# Nanobody variants against archaeal translation initiation factor 1A

The target is archaeal translation initiation factor 1A: MLKRKVLSEEELKELVLPGEGQVLGVVVRMLGYDRLIVRCDDGKERLCRISGKLKRKVWIREGDVVLVSPWEFDSSRGDVVWRYTVNQVDWLKTNGYLKMNI

The starting nanobody, numbered sequentially along its chain, is: QVQLQESGGGLVQAGGSLRLSCTTSGFNSDIKFLSWFRQAPGEEREFVGAIDLLDGDPYYADSVKGRFTISRDNAKNTFYLQMNSLKTEDTAVYYCAAGDSGSARAEKWAYWGQGTQVTVSS

Computed backbone of the complex, before any changes:
């Protein structure tokens, strides 16, 4: 029997799940000046900006799985508001939150 | 500290025009949009339009497209709403707001002015 990856209680408290309108995605390209291209789980590729709060906390690079808040004013754009660890990505896959193959 | 103050409201006849101003100060680097909302008595605040502070692109609610124009004067730290072809349903308290996301939902905006009354008579 394969063991599922289990997040600790502390890791689960830190796990940010997609809210209304938010989508998961993978960083395809960094463009500089806090801009990046994200291939999103809803089938769209978006030009995004990194949230100021997030930029101060983490380093984002190509291949990272991120949480995107699409702009309601222009859904081809979005803000990156979270970056997931490898363990969190595995948990998201196992629990049906992440649809795309990474 | 972030401060927003609206002015320019008043009474105007239907079909007329009015220009609102929002004076801004104390912005931090997390603020990426300025917006206008409005609230009629007994209603929730309604999105009117916004401007992206990085590239200057404006966005409008469908109910005001073609009639309202958003602009900004960076030298005066002032954000404008030019309202043309006014209708009685445009009667409301108008608010400027500042925030870090591209949301049309009032609860997503962090900083608000006190509001200015616009009344459109028939």
């Amino acid at each position: 029997m394969l063991k599922r990856k289990v997040l600790s209680e502390e890791e689960l408290k830190e796990l940010v799940l997609p809210g209304e309108g938010q989508v998961l995605g993978v960083v395809v390209r960094m463009l500089g000046y806090d801009r990046l291209i994200v291939r999103c789980d809803d089938g769209k590729e978006r030009l995004c900006r990194i949230s100021g709060k997030l930029k101060r906390k983490v380093w984002i690079r190509e291949g990272d799985v991120v949480l995107v808040s699409p702009w309601e004013f222009d859904s081809s754009r979005g803000d990156v508001v979270w970056r997931y660890t490898v363990n969190q990505v595995d948990w998201l896959k196992t629990n049906g939150y992440l649809k795309m193959n990474i | 500290q972030v401060q927003l103050q609206e002015s320019g409201g008043g009474l105007v006849q239907a079909g007329g025009s009015l220009r609102l101003s929002c004076t801004t100060s104390g912005f931090n680097s997390d603020i990426k949009f300025l917006s206008w909302f409005r609230q009629a008595p007994g209603e929730e605040r309604e999105f009117v339009g916004a401007i992206d502070l990085l590239d200057g692109d404006p966005y409008y609610a469908d109910s005001v497209k073609g009639r309202f124009t958003i602009s900004r004067d960076n030298a005066k730290n002032t954000f404008y709403l030019q309202m043309n072809s006014l209708k009685t349903e445009d009667t409301a308290v108008y608010y400027c707001a500042a925030g870090d996301s591209g949301s049309a939902r009032a609860e997503k905006w962090a900083y608000w002015g006190q509001g200015t009354q616009v009344t459109v008579s028939s």

All structures and effects on binding described here are computed, and none has been tested by experiment.

## 1. D to Q at position 30

The variant with D to Q at position 30 has an estimated affinity close to that of its parent, the best design so far. In the binder's CDR1, D30 forms a salt bridge with target R56, which the neutral glutamine only grazes. Binder D55 gains a salt bridge with target R77, so the loss may be either minor or compensated. The parent stays.

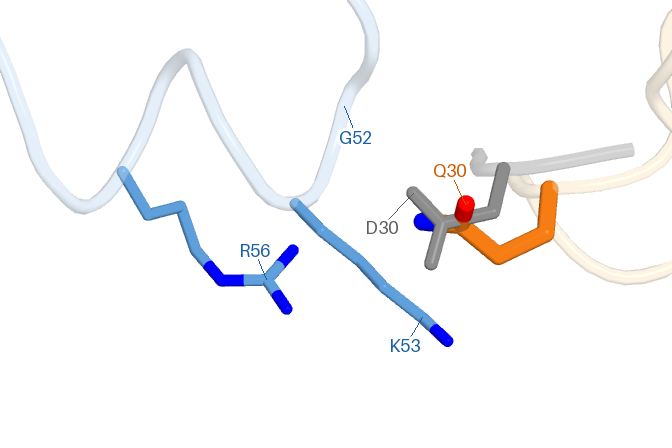
D to Q at position 30, with the old side chain in gray, the new one in orange, and target G52, K53 and R56 in blue. These views use one predicted model apiece and draw its polar contacts as dashes; the description keeps to bonds found in a majority of the models.

## 2. A to Y at position 50

According to the prediction, the design with A to Y at position 50 binds far worse than the parent. The methyl group of A50, in CDR2, rests against target F73. The variant cannot be placed reliably, but a likely explanation is that a tyrosine ring needs space that F73 occupies. Alanine is retained.

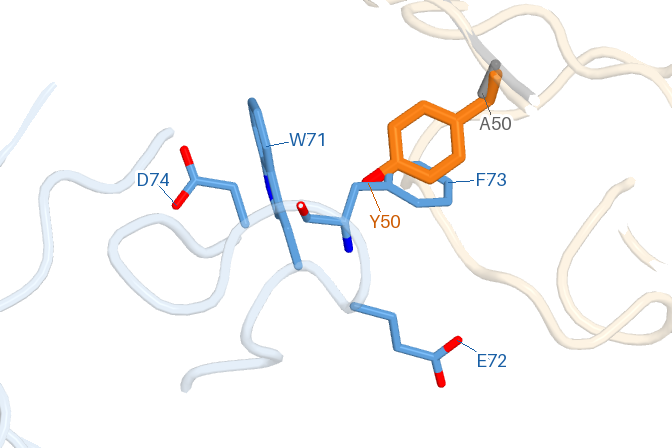
A to Y at position 50, overlaid on the parent's pose beside target W71, E72, F73 and D74.

## 3. L to R at position 54

With L to R at position 54, the binder is expected to bind less tightly. The CDR2 leucine lies against target R49, so the mutation would bring two positive side chains together. Repulsion is a plausible cause, although there is no dependable model of the variant complex. The mutation is dropped.

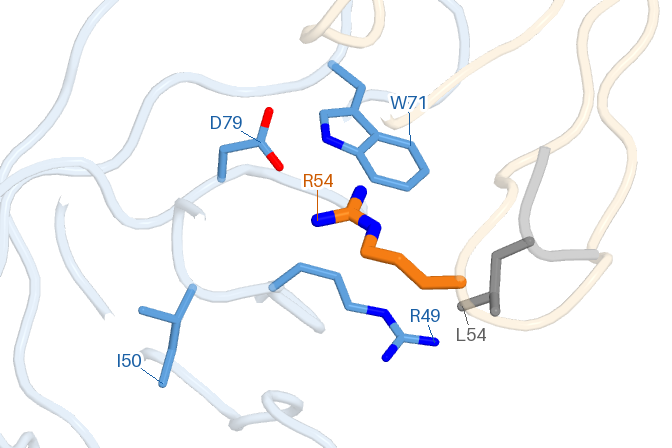
L to R at position 54, with target R49, I50, W71 and D79.

## 4. L to Q at position 54

Carrying L to Q at position 54, the binder is predicted to attach more firmly. Glutamine keeps the packing against target R49 and adds hydrogen bonds to that residue and to the backbone of target Y33. Its neutral amide appears to satisfy polar groups that leucine can only cover. This design becomes the parent.

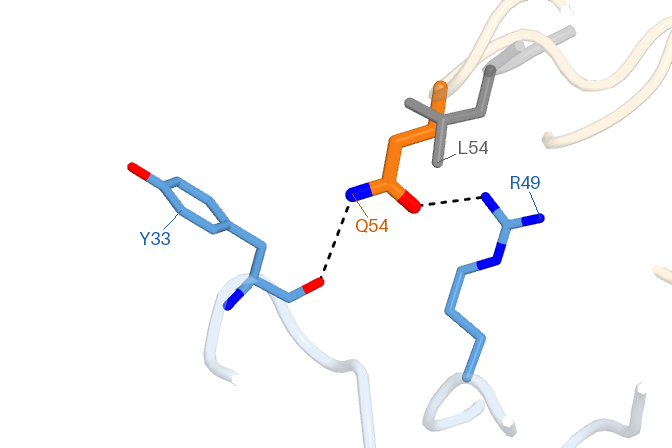
L to Q at position 54, with target Y33 and R49.

## 5. Mutations at positions 54, 59 and 105

The computed effect on binding of Q to E at position 54, Y to R at position 59 and R to H at position 105 is strongly negative. In the parent, Q54 bonds to target Y33 and R49, Y59 of CDR2 lies against target W71, F73 and D74, and R105 of CDR3 touches target E72. The variant has no reliable pose, and the loss cannot be assigned to any single mutation. None is kept.

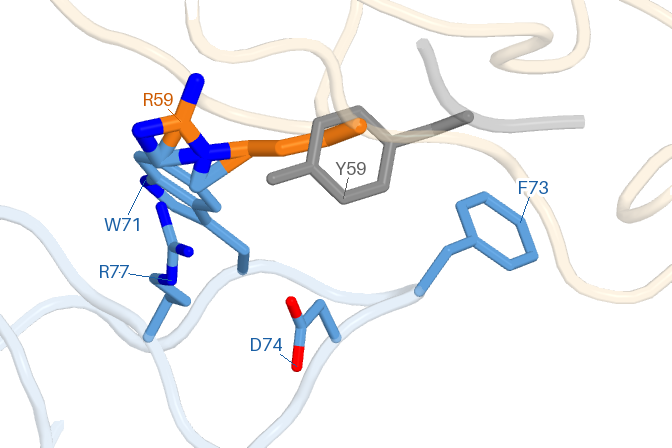
Y to R at position 59, with target W71, F73, D74 and R77.

## 6. A to I at position 104

The substitution of A to I at position 104 enhances predicted affinity. This CDR3 residue keeps its backbone hydrogen bond to target E72, while the larger side chain now nestles against target E72 and F73. The extra buried surface probably accounts for the gain over alanine. The mutation is carried forward.

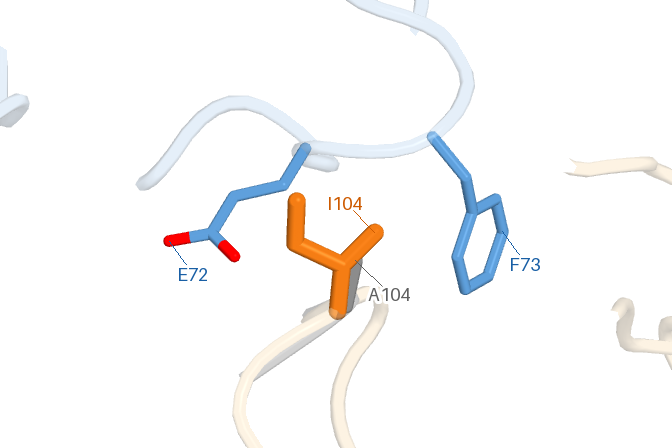
A to I at position 104, with target E72 and F73.

## 7. Y to L at position 59

With Y to L at position 59, affinity is estimated to be far lower than the parent's. The tyrosine spans target W71, F73 and D74, and the leucine variant finds no convincing binding arrangement. Hydrophobicity alone seems insufficient here, where a broad, flat ring may fit the target's aromatic patch better. Tyrosine stays.

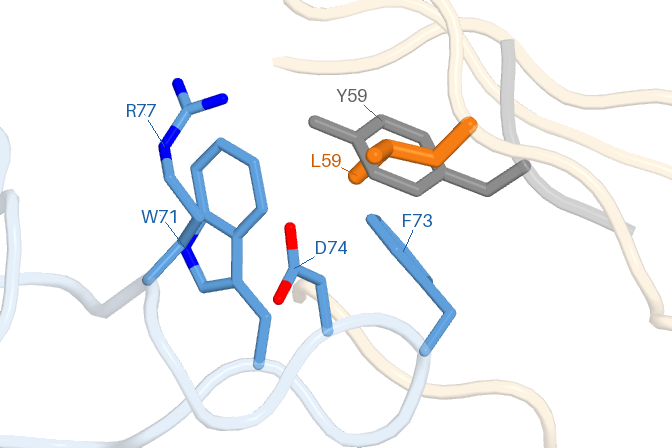
Y to L at position 59, with target W71, F73, D74 and R77.

## 8. D to E at position 30

The prediction has the design with D to E at position 30 binding about as well as the parent. Glutamate preserves the salt bridge with target R56 and also reaches target K53. Since aspartate, glutamine and glutamate all fare similarly, neither charge nor reach seems decisive here. The parent is unchanged.

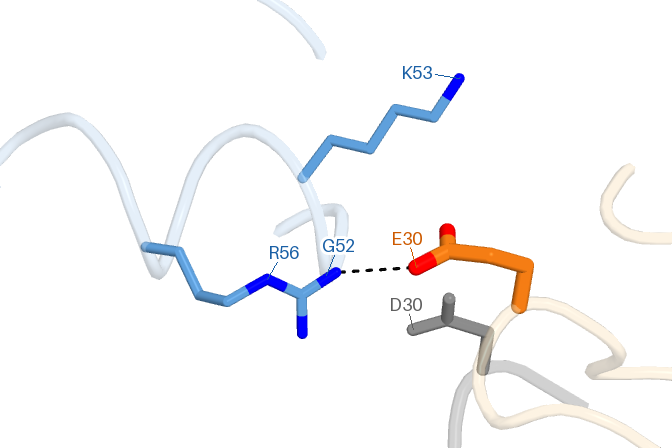
D to E at position 30, with target G52, K53 and R56.

## 9. D to R at position 52

With D to R at position 52, the binder is expected to bind much less tightly. D52, in CDR2, forms a salt bridge with target R49. The variant's placement is uncertain, but a bulky positive side chain presumably turns that attraction into repulsion and may crowd the site. Aspartate is retained.

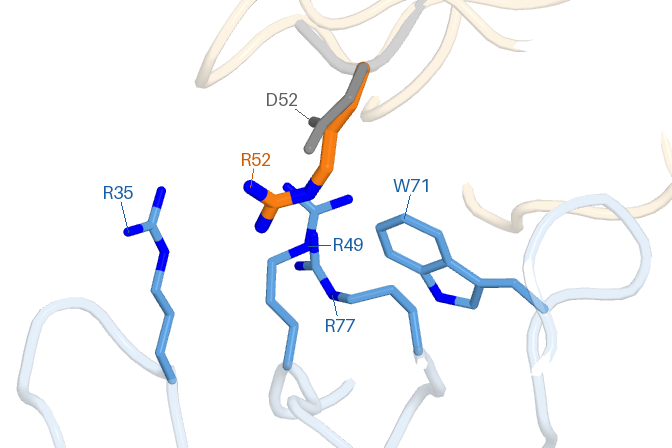
D to R at position 52, overlaid on the parent's pose beside target R35, R49, W71 and R77.

## 10. Mutations at positions 100, 103 and 104

Carrying D to E at position 100, S to Y at position 103 and I to N at position 104, the binder is predicted to attach more firmly. All three lie in CDR3. Either acid at position 100 only brushes target D79. Y103 packs against target E72, replacing the serine's hydrogen bond. N104 keeps the backbone bond and packing with E72 but loses contact with target F73.

Nearby, binder S101 gains a hydrogen bond to target D79, which suggests that the loop settles differently. The gain belongs to the mutations as a group, and all three enter the new parent.

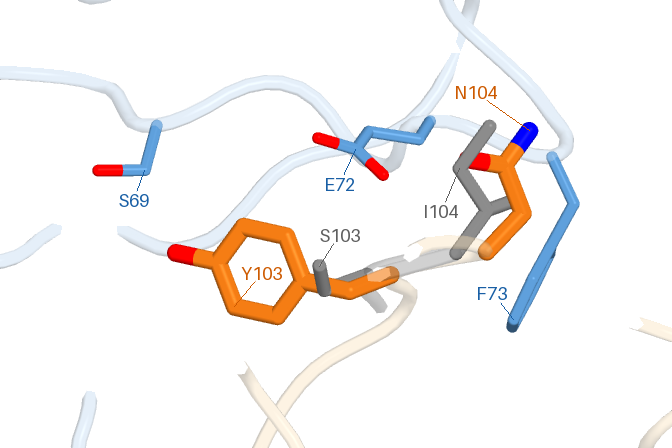
I to N at position 104 and S to Y at position 103, with target S69, E72 and F73.

## 11. D to G at position 55

The modeled effect of D to G at position 55 on binding is negative. In this parent, D55 of CDR2 pairs with the positive charge of target R77, whereas glycine makes no lasting contact. Binder Q54 also loses its bond to target Y33, and binder Y59 leaves target W71, perhaps because glycine loosens the loop. New packing of binder K32 against target R49 and a hydrogen bond from Y59 to target D74 apparently fail to compensate. D55 stays.

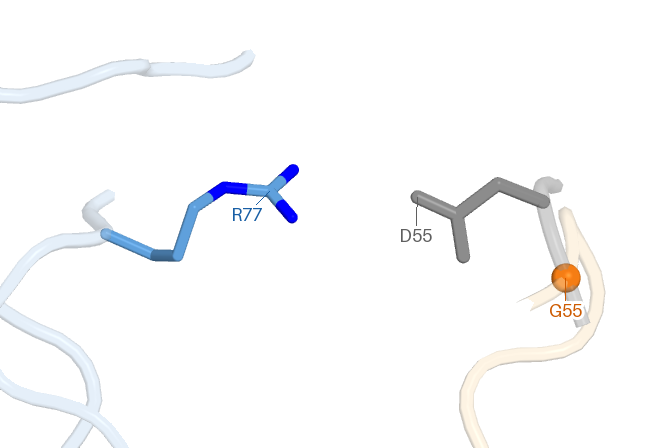
D to G at position 55, with target R77.

## 12. Mutations at positions 54, 57 and 102

Together, Q to D at position 54, D to Y at position 57 and G to N at position 102 sharply reduce predicted affinity. In the parent, D57 has no stable partner on the target, while G102 of CDR3 makes a backbone-to-backbone hydrogen bond with target E72. Aspartate may be too short to replace Q54, and a side chain at position 102 may disturb the backbone pairing. With no trustworthy pose and several changes at once, the cause remains open. The parent stands.

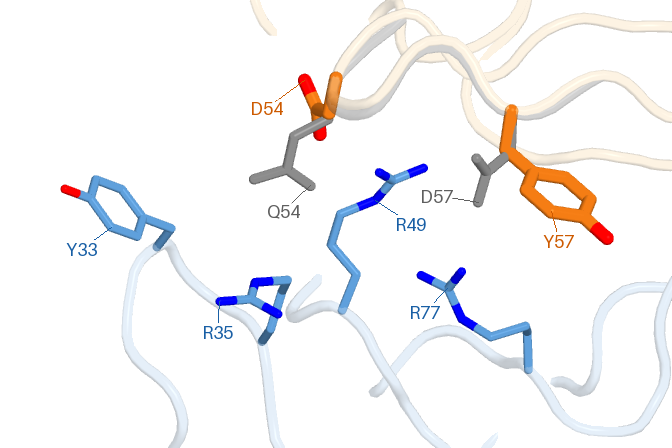
Q to D at position 54 and D to Y at position 57, overlaid on the parent's pose beside target Y33, R35, R49 and R77.

## 13. N to I at position 104

The affinity of the design with N to I at position 104 is estimated to be close to the parent's. Isoleucine keeps the contacts with target E72 and regains target F73, while binder Q54 loses its bond to target Y33. Both residues seem to serve, so the gain in design 10 probably owes more to position 100, position 103 or both. Asparagine remains.

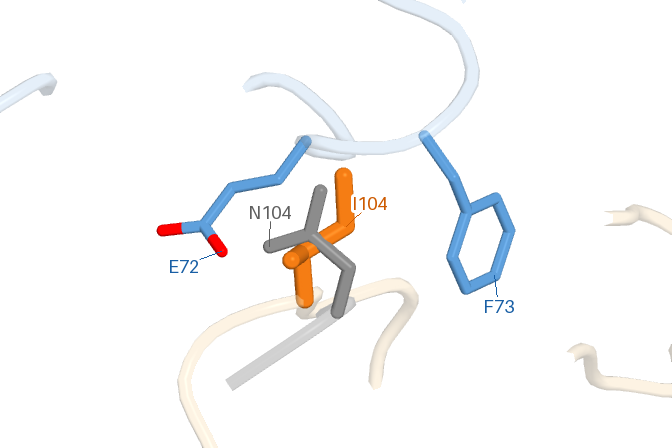
N to I at position 104, with target E72 and F73.

## 14. D to R at position 55

According to the prediction, the variant with D to R at position 55 binds far worse than the parent. The salt bridge with target R77 gives way to a close approach of like charges. The binder shifts, losing Q54's bond to target Y33 and Y59's contact with target W71. Repulsion would explain why reversing this charge costs more than removing it with glycine. The mutation is discarded.

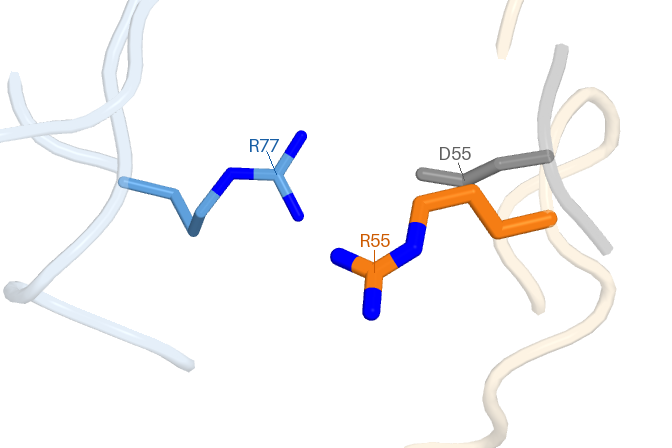
D to R at position 55, with target R77.

## 15. G to V at position 102

With G to V at position 102, much weaker binding is expected. Glycine's backbone bonds directly to that of target E72, a close approach that probably leaves no room for a branched side chain. Valine might also resist the required loop shape, and without a reliable pose these causes cannot be separated. Glycine is kept.

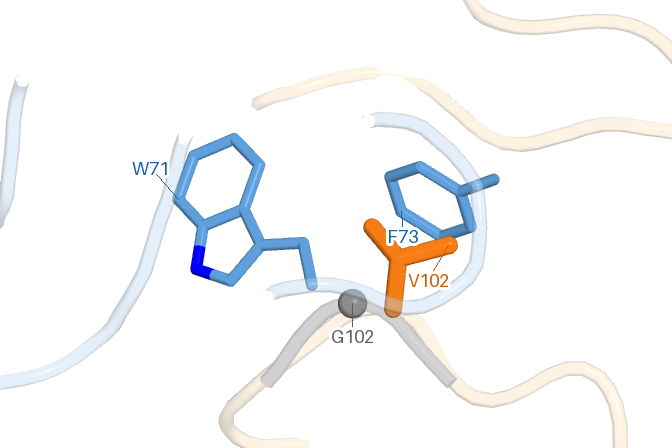
G to V at position 102, overlaid on the parent's pose beside target W71 and F73.

## 16. Mutations at positions 54, 103 and 104

Carrying Q to R at position 54, Y to S at position 103 and N to L at position 104, the binder is predicted to attach far less firmly. R54 still packs against target R49, but sets a like charge beside it and lacks glutamine's hydrogen bonds. S103 trades packing for a hydrogen bond with target E72, and L104 adds contact with target F73.

Elsewhere, binder S101 loses its bond to target D79, while binder D55 and D57 gain salt bridges with target R49 and R77, respectively. Design 3 makes R54 a suspect, though its share is not isolated here. The parent stays.

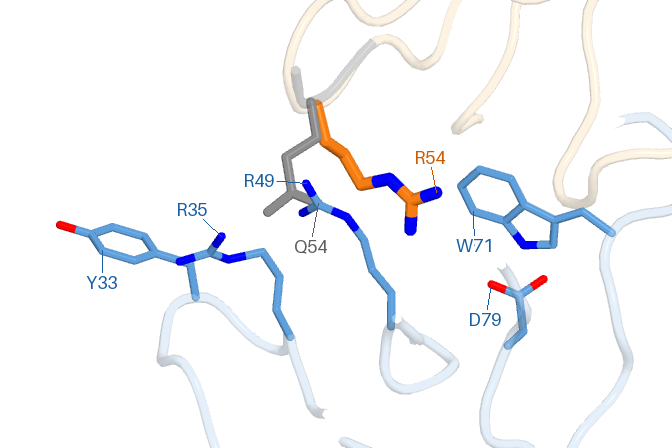
Q to R at position 54, with target Y33, R35, R49, W71 and D79.

## 17. Mutations at positions 29, 52 and 102

The predicted effect on binding of S to E at position 29, D to V at position 52 and G to M at position 102 is strongly negative. S29, in CDR1, only skims target R56. Valine cannot form D52's salt bridge with target R49, and methionine adds bulk where G102 meets the backbone of target E72. Designs 9 and 15 suggest that either could matter, but this complex is too uncertain to tell. No mutation is retained.

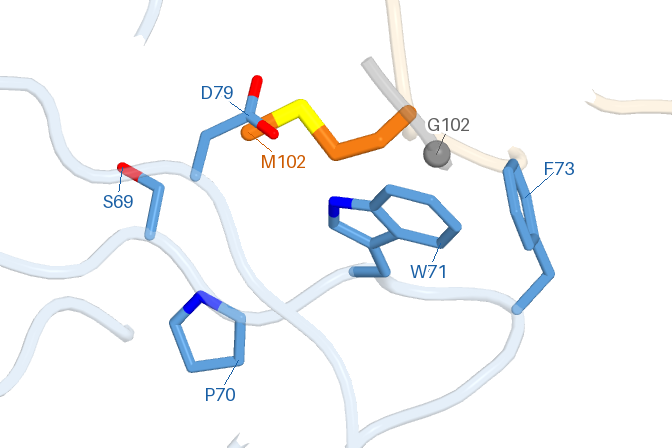
G to M at position 102, with target S69, P70, W71, F73 and D79.

## 18. S to D at position 29

The substitution of S to D at position 29 is roughly neutral for predicted affinity. Serine lies at the edge of target R56's reach, and aspartate makes no persistent target contact despite its complementary charge. An opposite charge nearby apparently offers little unless the geometry lets a pair form. Serine remains.

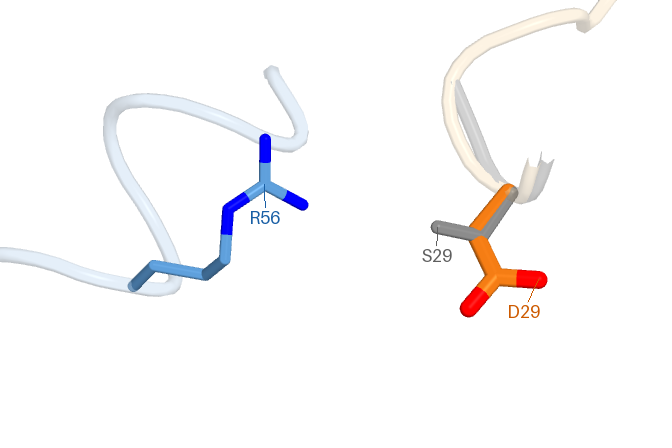
S to D at position 29, with target R56.

## What the target asks of a binder

The best overall is design 10, predicted to bind far better than the start, with Q54, E100, Y103 and N104: QVQLQESGGGLVQAGGSLRLSCTTSGFNSDIKFLSWFRQAPGEEREFVGAIDLQDGDPYYADSVKGRFTISRDNAKNTFYLQMNSLKTEDTAVYYCAAGESGYNRAEKWAYWGQGTQVTVSS

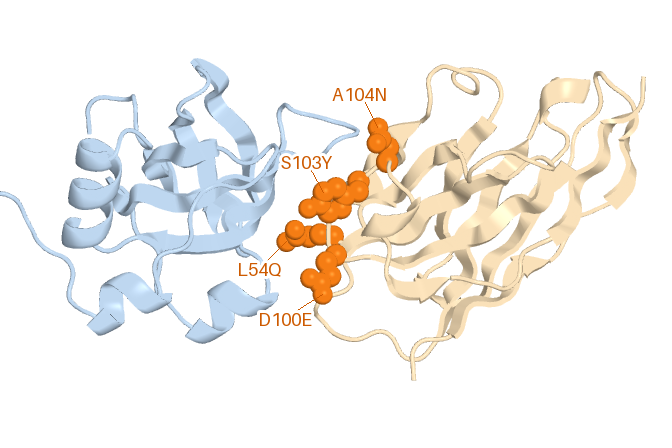
The whole final complex, with the target in pale blue, the binder in pale orange and the side chains that differ from the start as orange spheres.

The predictions favor an aromatic surface around target W71 and F73. Binder F33 and Y59 meet both rings, while framework F47 and the small A50 lie against F73. Leucine at position 59 and tyrosine at position 50 are strongly disfavored.

Opposite target R49 and R77, they favor acids at binder positions 52 and 55 and a neutral, hydrogen-bonding glutamine at position 54. Arginine is best avoided at all three.

In CDR3, the models favor glycine at position 102, paired with the backbone of target E72. Binder Y103, N104 and R105 pack around that glutamate, R105 forms a salt bridge with it, and S101 bonds to target D79. Position 104 accepts asparagine or isoleucine, both large enough to pack against E72. The single mutations tried at CDR1 positions 29 and 30 make little predicted difference.